The target was a bacterial NAD(P)-dependent oxidoreductase of the SDR family.

Target sequence: MGGTSRRVSVTAGAAGIGRAIAGAFPAGGHRVHVCDIVAEARADFSAASPAAGTTRAGIAEVDDVERVFENLHLRLYGLDVLFNNARIAGSTRPVETVSPADWRRCVAVNLDSAFLCARRAAPLLEPQRAGVIVNIASTAGLHGYPDRTPCAAAEWSHRPRRDASPTGRSRSTLTRSRW

Starting binder sequence: SFRRGLLVFDPPDGDDPADDLDDPGAALGPFRLYVQEDGEFRPIDVDPDVLRDPDGSQAELQRRLRPLIEWVLA

Nothing here was measured in a laboratory: all structures and effects on binding were predicted by computation.

## Candidate 1: Val8Leu + Leu73Asn

We begin with the starting design as the template, the best binder so far. Its Val8, on the first strand, touched target Thr139. Its helical Leu73 lay against target Arg6, Phe25 and His30, with a backbone hydrogen bond to Arg6.

Predicted binding was essentially unchanged, so the template stayed. Leu8 added contact with target Ala137, while Asn73 left the aromatic rings but made a further hydrogen bond to Arg6. Gains and losses may have cancelled.

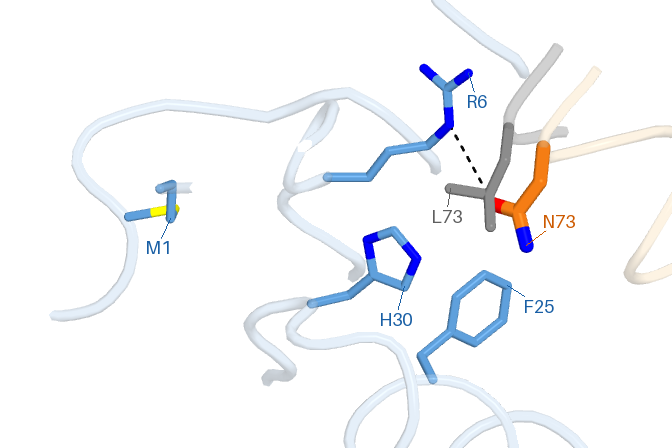
Leu73Asn near target Arg6, Phe25 and His30, with the old side chain gray, the new one orange and target residues blue. These views use one predicted model apiece and draw its polar contacts as dashes; the description keeps to bonds found in a majority of the models.

## Candidate 2: Leu6Val + Gln58His

Binder Leu6 rested against target Asn135, His158, Arg159 and Pro160. Gln58, on the helix, touched target Arg19 and Ala20 and hydrogen-bonded to the backbone of Gly16 and Ala20.

This was a poorer predicted binder. Val6 now touched target Val134 and took over backbone bonds from its neighbors, suggesting that the strand had slipped. His58 kept only Arg19. Either change could have been responsible.

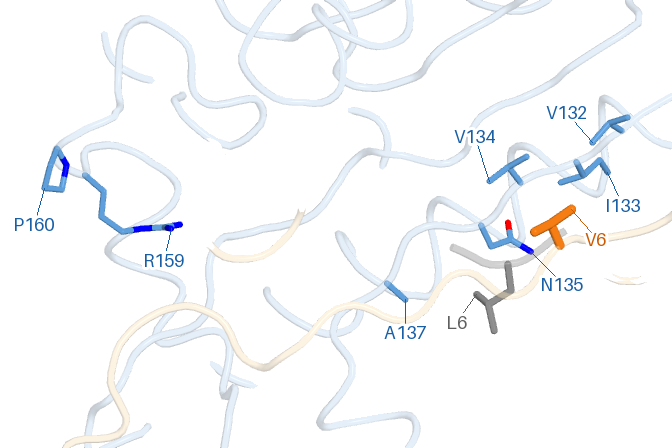
Leu6Val with target Val134, Asn135, Arg159 and Pro160.

## Candidate 3: Arg3Met + Leu61Asn

Binder Arg3 paired its backbone with target Gly131 and Ile133 and touched Val132, but sat near another positive charge, target Arg6. Leu61 leaned on target Ala20.

The pair made no real difference to predicted binding and was set aside. Met3 touched Ile133 without the backbone pairing, and Asn61 still met Ala20. Any relief from charge repulsion was perhaps offset by the lost hydrogen bonds.

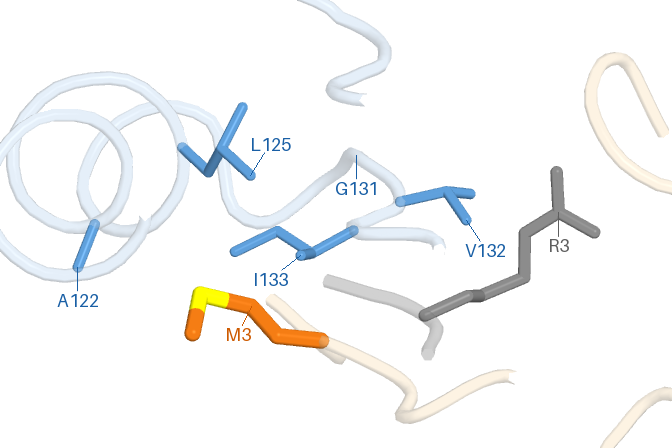
Arg3Met beside target Gly131, Val132 and Ile133.

## Candidate 4: Phe9Leu + Gln58Pro

Binder Phe9 touched target Ile136 and Ser138, and its backbone bonded to Ala137 and Thr139. Gln58 held the target helix around Ala20.

Out came a poorer predicted binder. Leu9 reached target Ile17 but lost the Thr139 bond, and Pro58 only grazed Ala20. Proline cannot donate hydrogen bonds and tends to disturb helices, a plausible cost, though it was not tested alone.

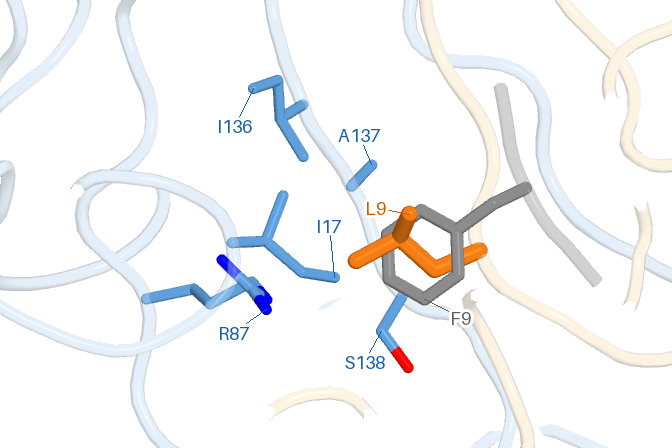
Phe9Leu with target Ile17, Ile136, Ala137 and Ser138.

## Candidate 5: Arg32Trp + Leu73Thr

Arg32, on the binder's second strand, had no lasting contact with the target. Leu73 sat against target Arg6, Phe25 and His30.

Together the mutations gave a poorer predicted binder. Trp32 found no partner, and Thr73 kept the leucine's contacts, so the mutated sites explain little. The binder did move, however, and its Leu68 lost target Val134 while its Val72 lost a backbone bond to Arg6.

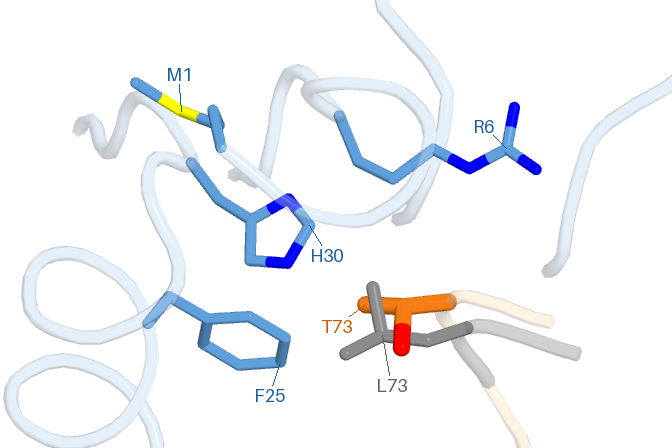
Leu73Thr near target Arg6, Phe25 and His30.

## Candidate 6: Arg4Gln + Phe9Gln

Binder Arg4 hydrogen-bonded to the backbone of target Trp179, and the ring of Phe9 lay by target Ile136 and Ser138.

This candidate was neither a better nor a poorer predicted binder, and the template stood. Gln4 merely brushed target Ile133. Gln9 gave up the ring's contacts but kept the backbone bonds to Ala137 and Thr139. Apparently, position 9 did not need to be aromatic.

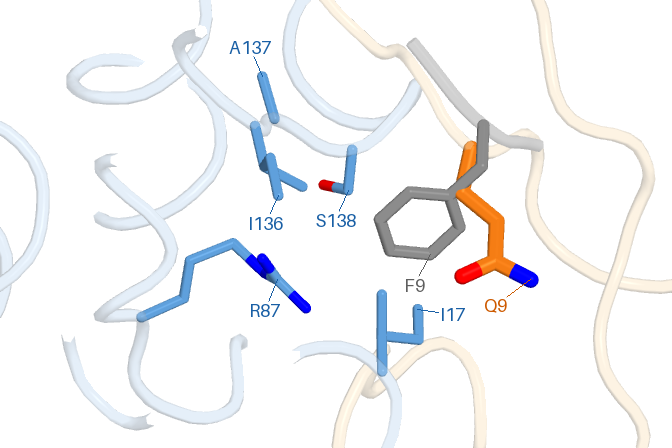
Phe9Gln with target Ile136, Ala137 and Ser138.

## Candidate 7: Asp15Phe + Leu73Gln

Asp15 sat in a binder loop without a regular target partner, while Leu73 touched target Arg6, Phe25 and His30.

The result was a poorer predicted binder. Phe15 reached target His143, and Gln73 retained Phe25 and the backbone bond to Arg6 but lost His30. Since Asn73 had shed more of that packing without an overall penalty, the contacts do not settle the cause.

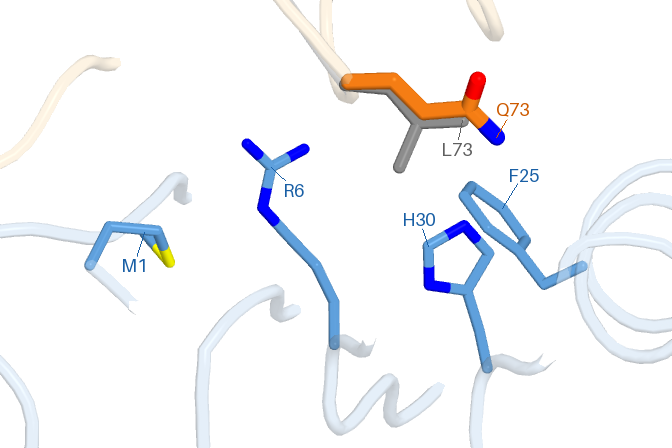
Leu73Gln near target Arg6, Phe25 and His30.

## Candidate 8: Gln36Glu

Gln36, on the binder's second strand, made only glancing contact with target Arg176.

The mutation produced a better predicted binder, which became the template. Glu36 itself had no persistent target contact, but binder Pro17 now touched target Thr92, and binder Leu65 met Ala20 and Ile21. A negative charge near Arg176 might have helped at a distance, although no salt bridge appeared.

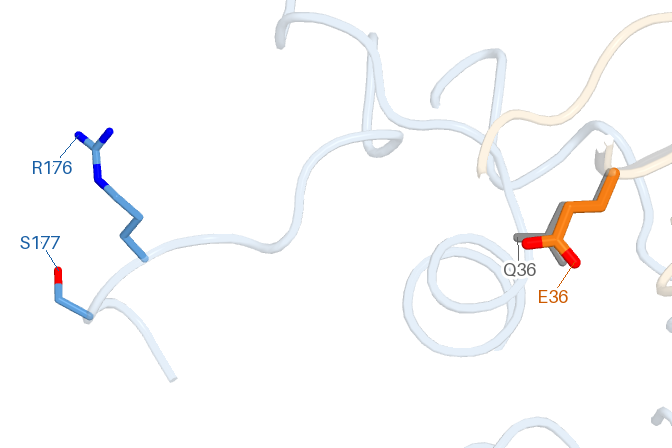
Gln36Glu with target Arg176 and Ser177.

## Candidate 9: Leu6Tyr

In the template carrying Glu36, Leu6 touched target Asn135 and His158.

Tyrosine made it a poorer predicted binder. The ring added target Pro160, but the binder shifted: its Val8 lost target Thr139, and its Phe9 lost Ile17 and Arg87. With the smaller valine also in a losing candidate, leucine's size and shape probably suited the strand's seating.

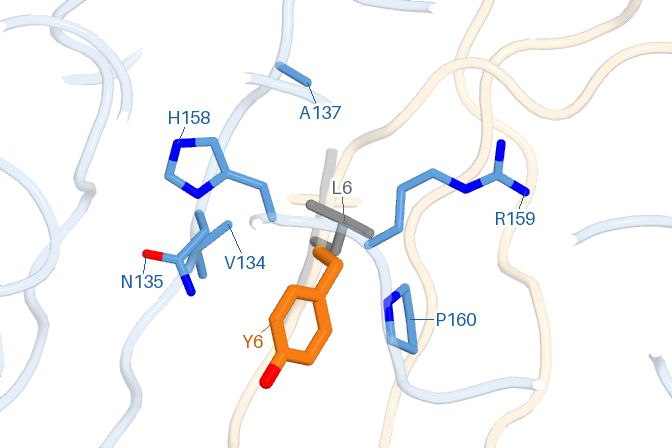
Leu6Tyr with target Asn135, His158 and Pro160.

## Candidate 10: Ala74Glu

Ala74, the binder's C-terminal residue, scarcely reached target Arg6.

Predicted binding stayed about level, and the mutation was not kept. Glu74 bonded to Arg6 through its backbone, without a salt bridge. Elsewhere, binder Val8 and Asp10 lost target Thr139, perhaps offsetting that gain.

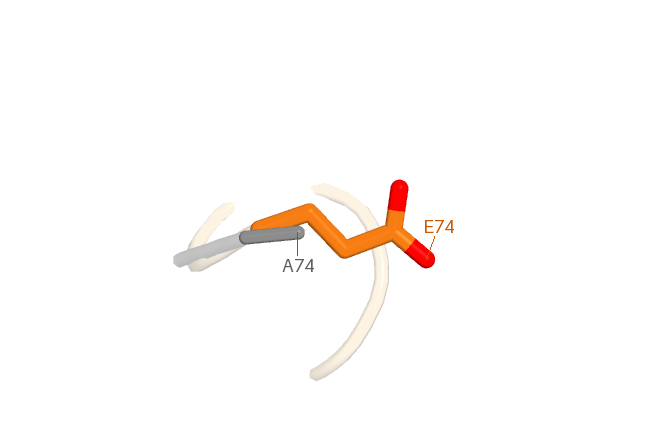
Ala74Glu, with no target residue near enough to be drawn.

## Candidate 11: Phe9Asn + Phe41Val

In this template, Phe9 touched target Ile17, Arg87, Ile136, Ala137 and Ser138, and made backbone bonds to Ala137 and Thr139. Phe41, on the third strand, only skimmed target Pro160.

Here was a better predicted binder, and it took over as the template. Asn9 touched just Thr139, while Val41 settled against Pro160. The binder repositioned, and its Ser1 paired with the backbone of target Arg129 and Gly131. Removing bulky rings may have allowed a better overall fit, but neither mutation can be credited alone.

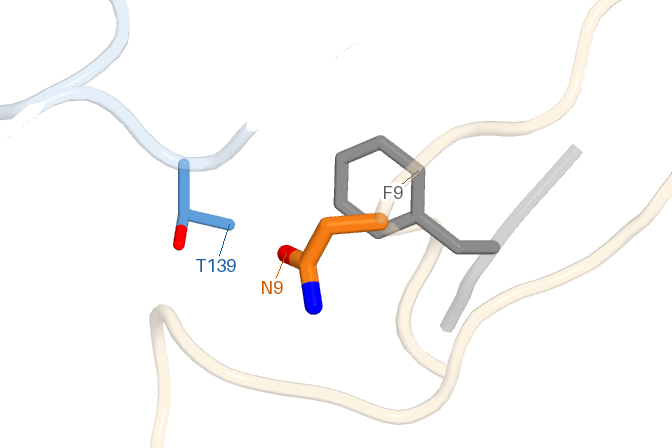
Phe9Asn beside target Thr139, with the old binder superimposed on the new pose.

## Candidate 12: Ala18Leu + Ala27Val

The template now carried Asn9, Glu36 and Val41. Of these two loop alanines, Ala18 had no stable target contact and Ala27 lightly touched target Thr139.

This was a much poorer predicted binder. Leu18 gained no partner, and Val27 only brushed target His143. As the binder moved, its Val8 lost target Ala137, and its Leu65 lost Ala20 and Ile21. Extra bulk in the loop may have unseated it.

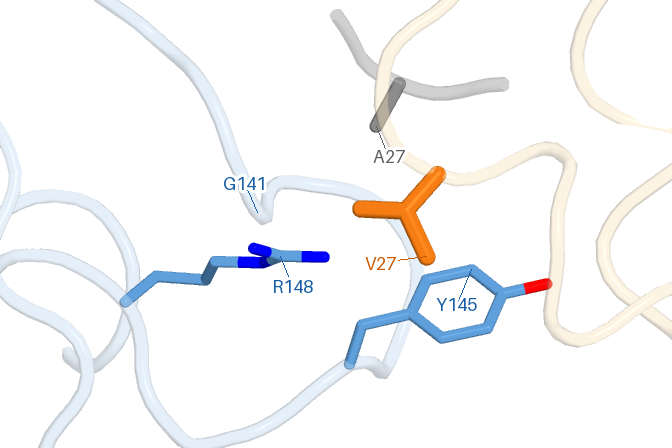
Ala27Val with target Gly141, Tyr145 and Arg148, the old binder overlaid on the new pose.

## Candidate 13: Asn9Leu + Ala27Leu

Binder Asn9 rested on target Thr139, which Ala27 also grazed.

The combination was a far poorer predicted binder. Leu9 touched target Ile136 and recovered backbone bonds to Ala137 and Thr139, but Leu27 had no steady partner. Binder Arg4 lost target Trp179, and Val8 lost Ala137 and Arg159. The local gain seemingly could not pay for the wider rearrangement.

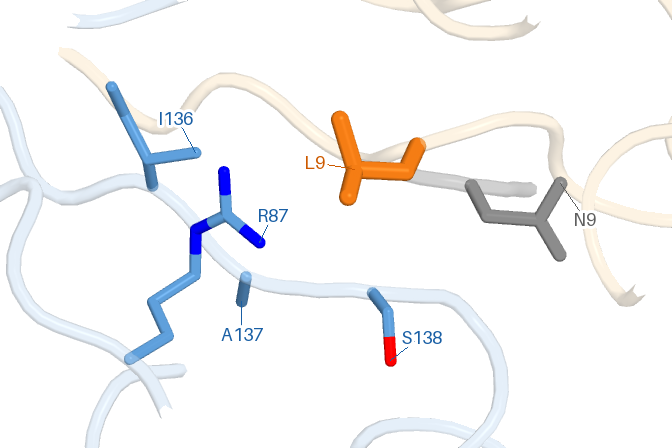
Asn9Leu with target Arg87, Ile136, Ala137 and Ser138, the old binder overlaid on the new pose.

## Candidate 14: Ala27Leu

This candidate changed only binder Ala27, with its faint contact to target Thr139.

That alone gave a much poorer predicted binder. Leu27 just reached target Tyr145, while binder Ser1 lost its backbone pairing and Val8 lost target Arg159. So this mutation could account for the previous result too. Position 27 probably needed to stay small, whether for the loop's shape or for clearance from the target.

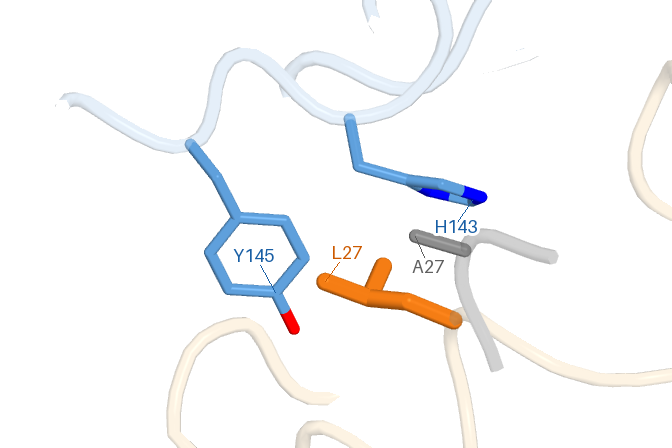
Ala27Leu near target His143 and Tyr145, with the old binder superimposed on the new pose.

## Candidate 15: Pro24Val + Leu61Glu

Pro24, in a binder loop, made slight contact with target Thr92, and Leu61 lay against target Ala20.

The pair yielded a poorer predicted binder. Val24 lost Thr92, while Glu61 still touched Ala20. Binder Asn9 gained backbone bonds, but Arg4 lost target Trp179 and Val8 lost Ala137 and Arg159. Neutral Asn61 had been tolerated, so the charge or the loss of proline's rigidity may have been to blame.

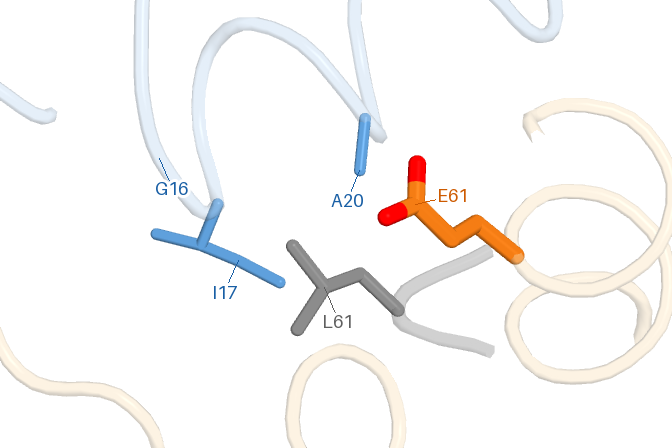
Leu61Glu with target Gly16, Ile17 and Ala20.

## What the predictions favor

The best design was candidate 11, carrying Phe9Asn + Gln36Glu + Phe41Val. It was a far better predicted binder than the start, with a confidently modelled interface.

Final binder sequence: SFRRGLLVNDPPDGDDPADDLDDPGAALGPFRLYVEEDGEVRPIDVDPDVLRDPDGSQAELQRRLRPLIEWVLA

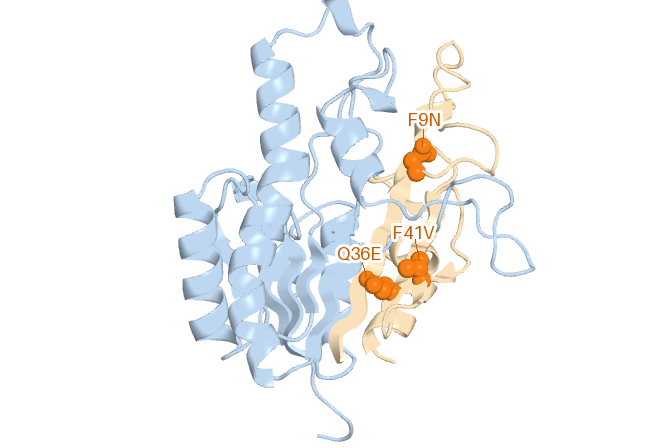
The final complex, with the target pale blue, the binder pale orange and side chains that differ from the start as orange spheres.

The predictions favored a binder strand whose residues 1, 3, 5 and 7 paired through the backbone with the target from Arg129 to Ala137. Along it, Phe2 met target Leu125, Leu6 lay against His158 and Arg159, and Leu7 touched Ile136. Just beyond, the binder's acidic Asp10 formed salt bridges with target Arg159 and Arg162.

On the binder helix, Gln58 and Gln62 supplied hydrogen bonds to the target backbone around Ala20. Hydrophobic Leu61, Leu65, Leu68, Ile69, Trp71, Val72 and Leu73 covered target Ala20, Ile21, Phe25, Phe83, Val132 and their neighbors, though most were never varied.

The predictions also favored glutamate at 36 and, as a pair, asparagine at 9 with valine at 41. They argued against tyrosine at 6 and, most strongly, against enlarging Ala27. Replacing Gln58 looked unfavorable too, but only in combinations. Above all, they favored side chains that left the whole binder well seated, since new local contacts often came with losses elsewhere.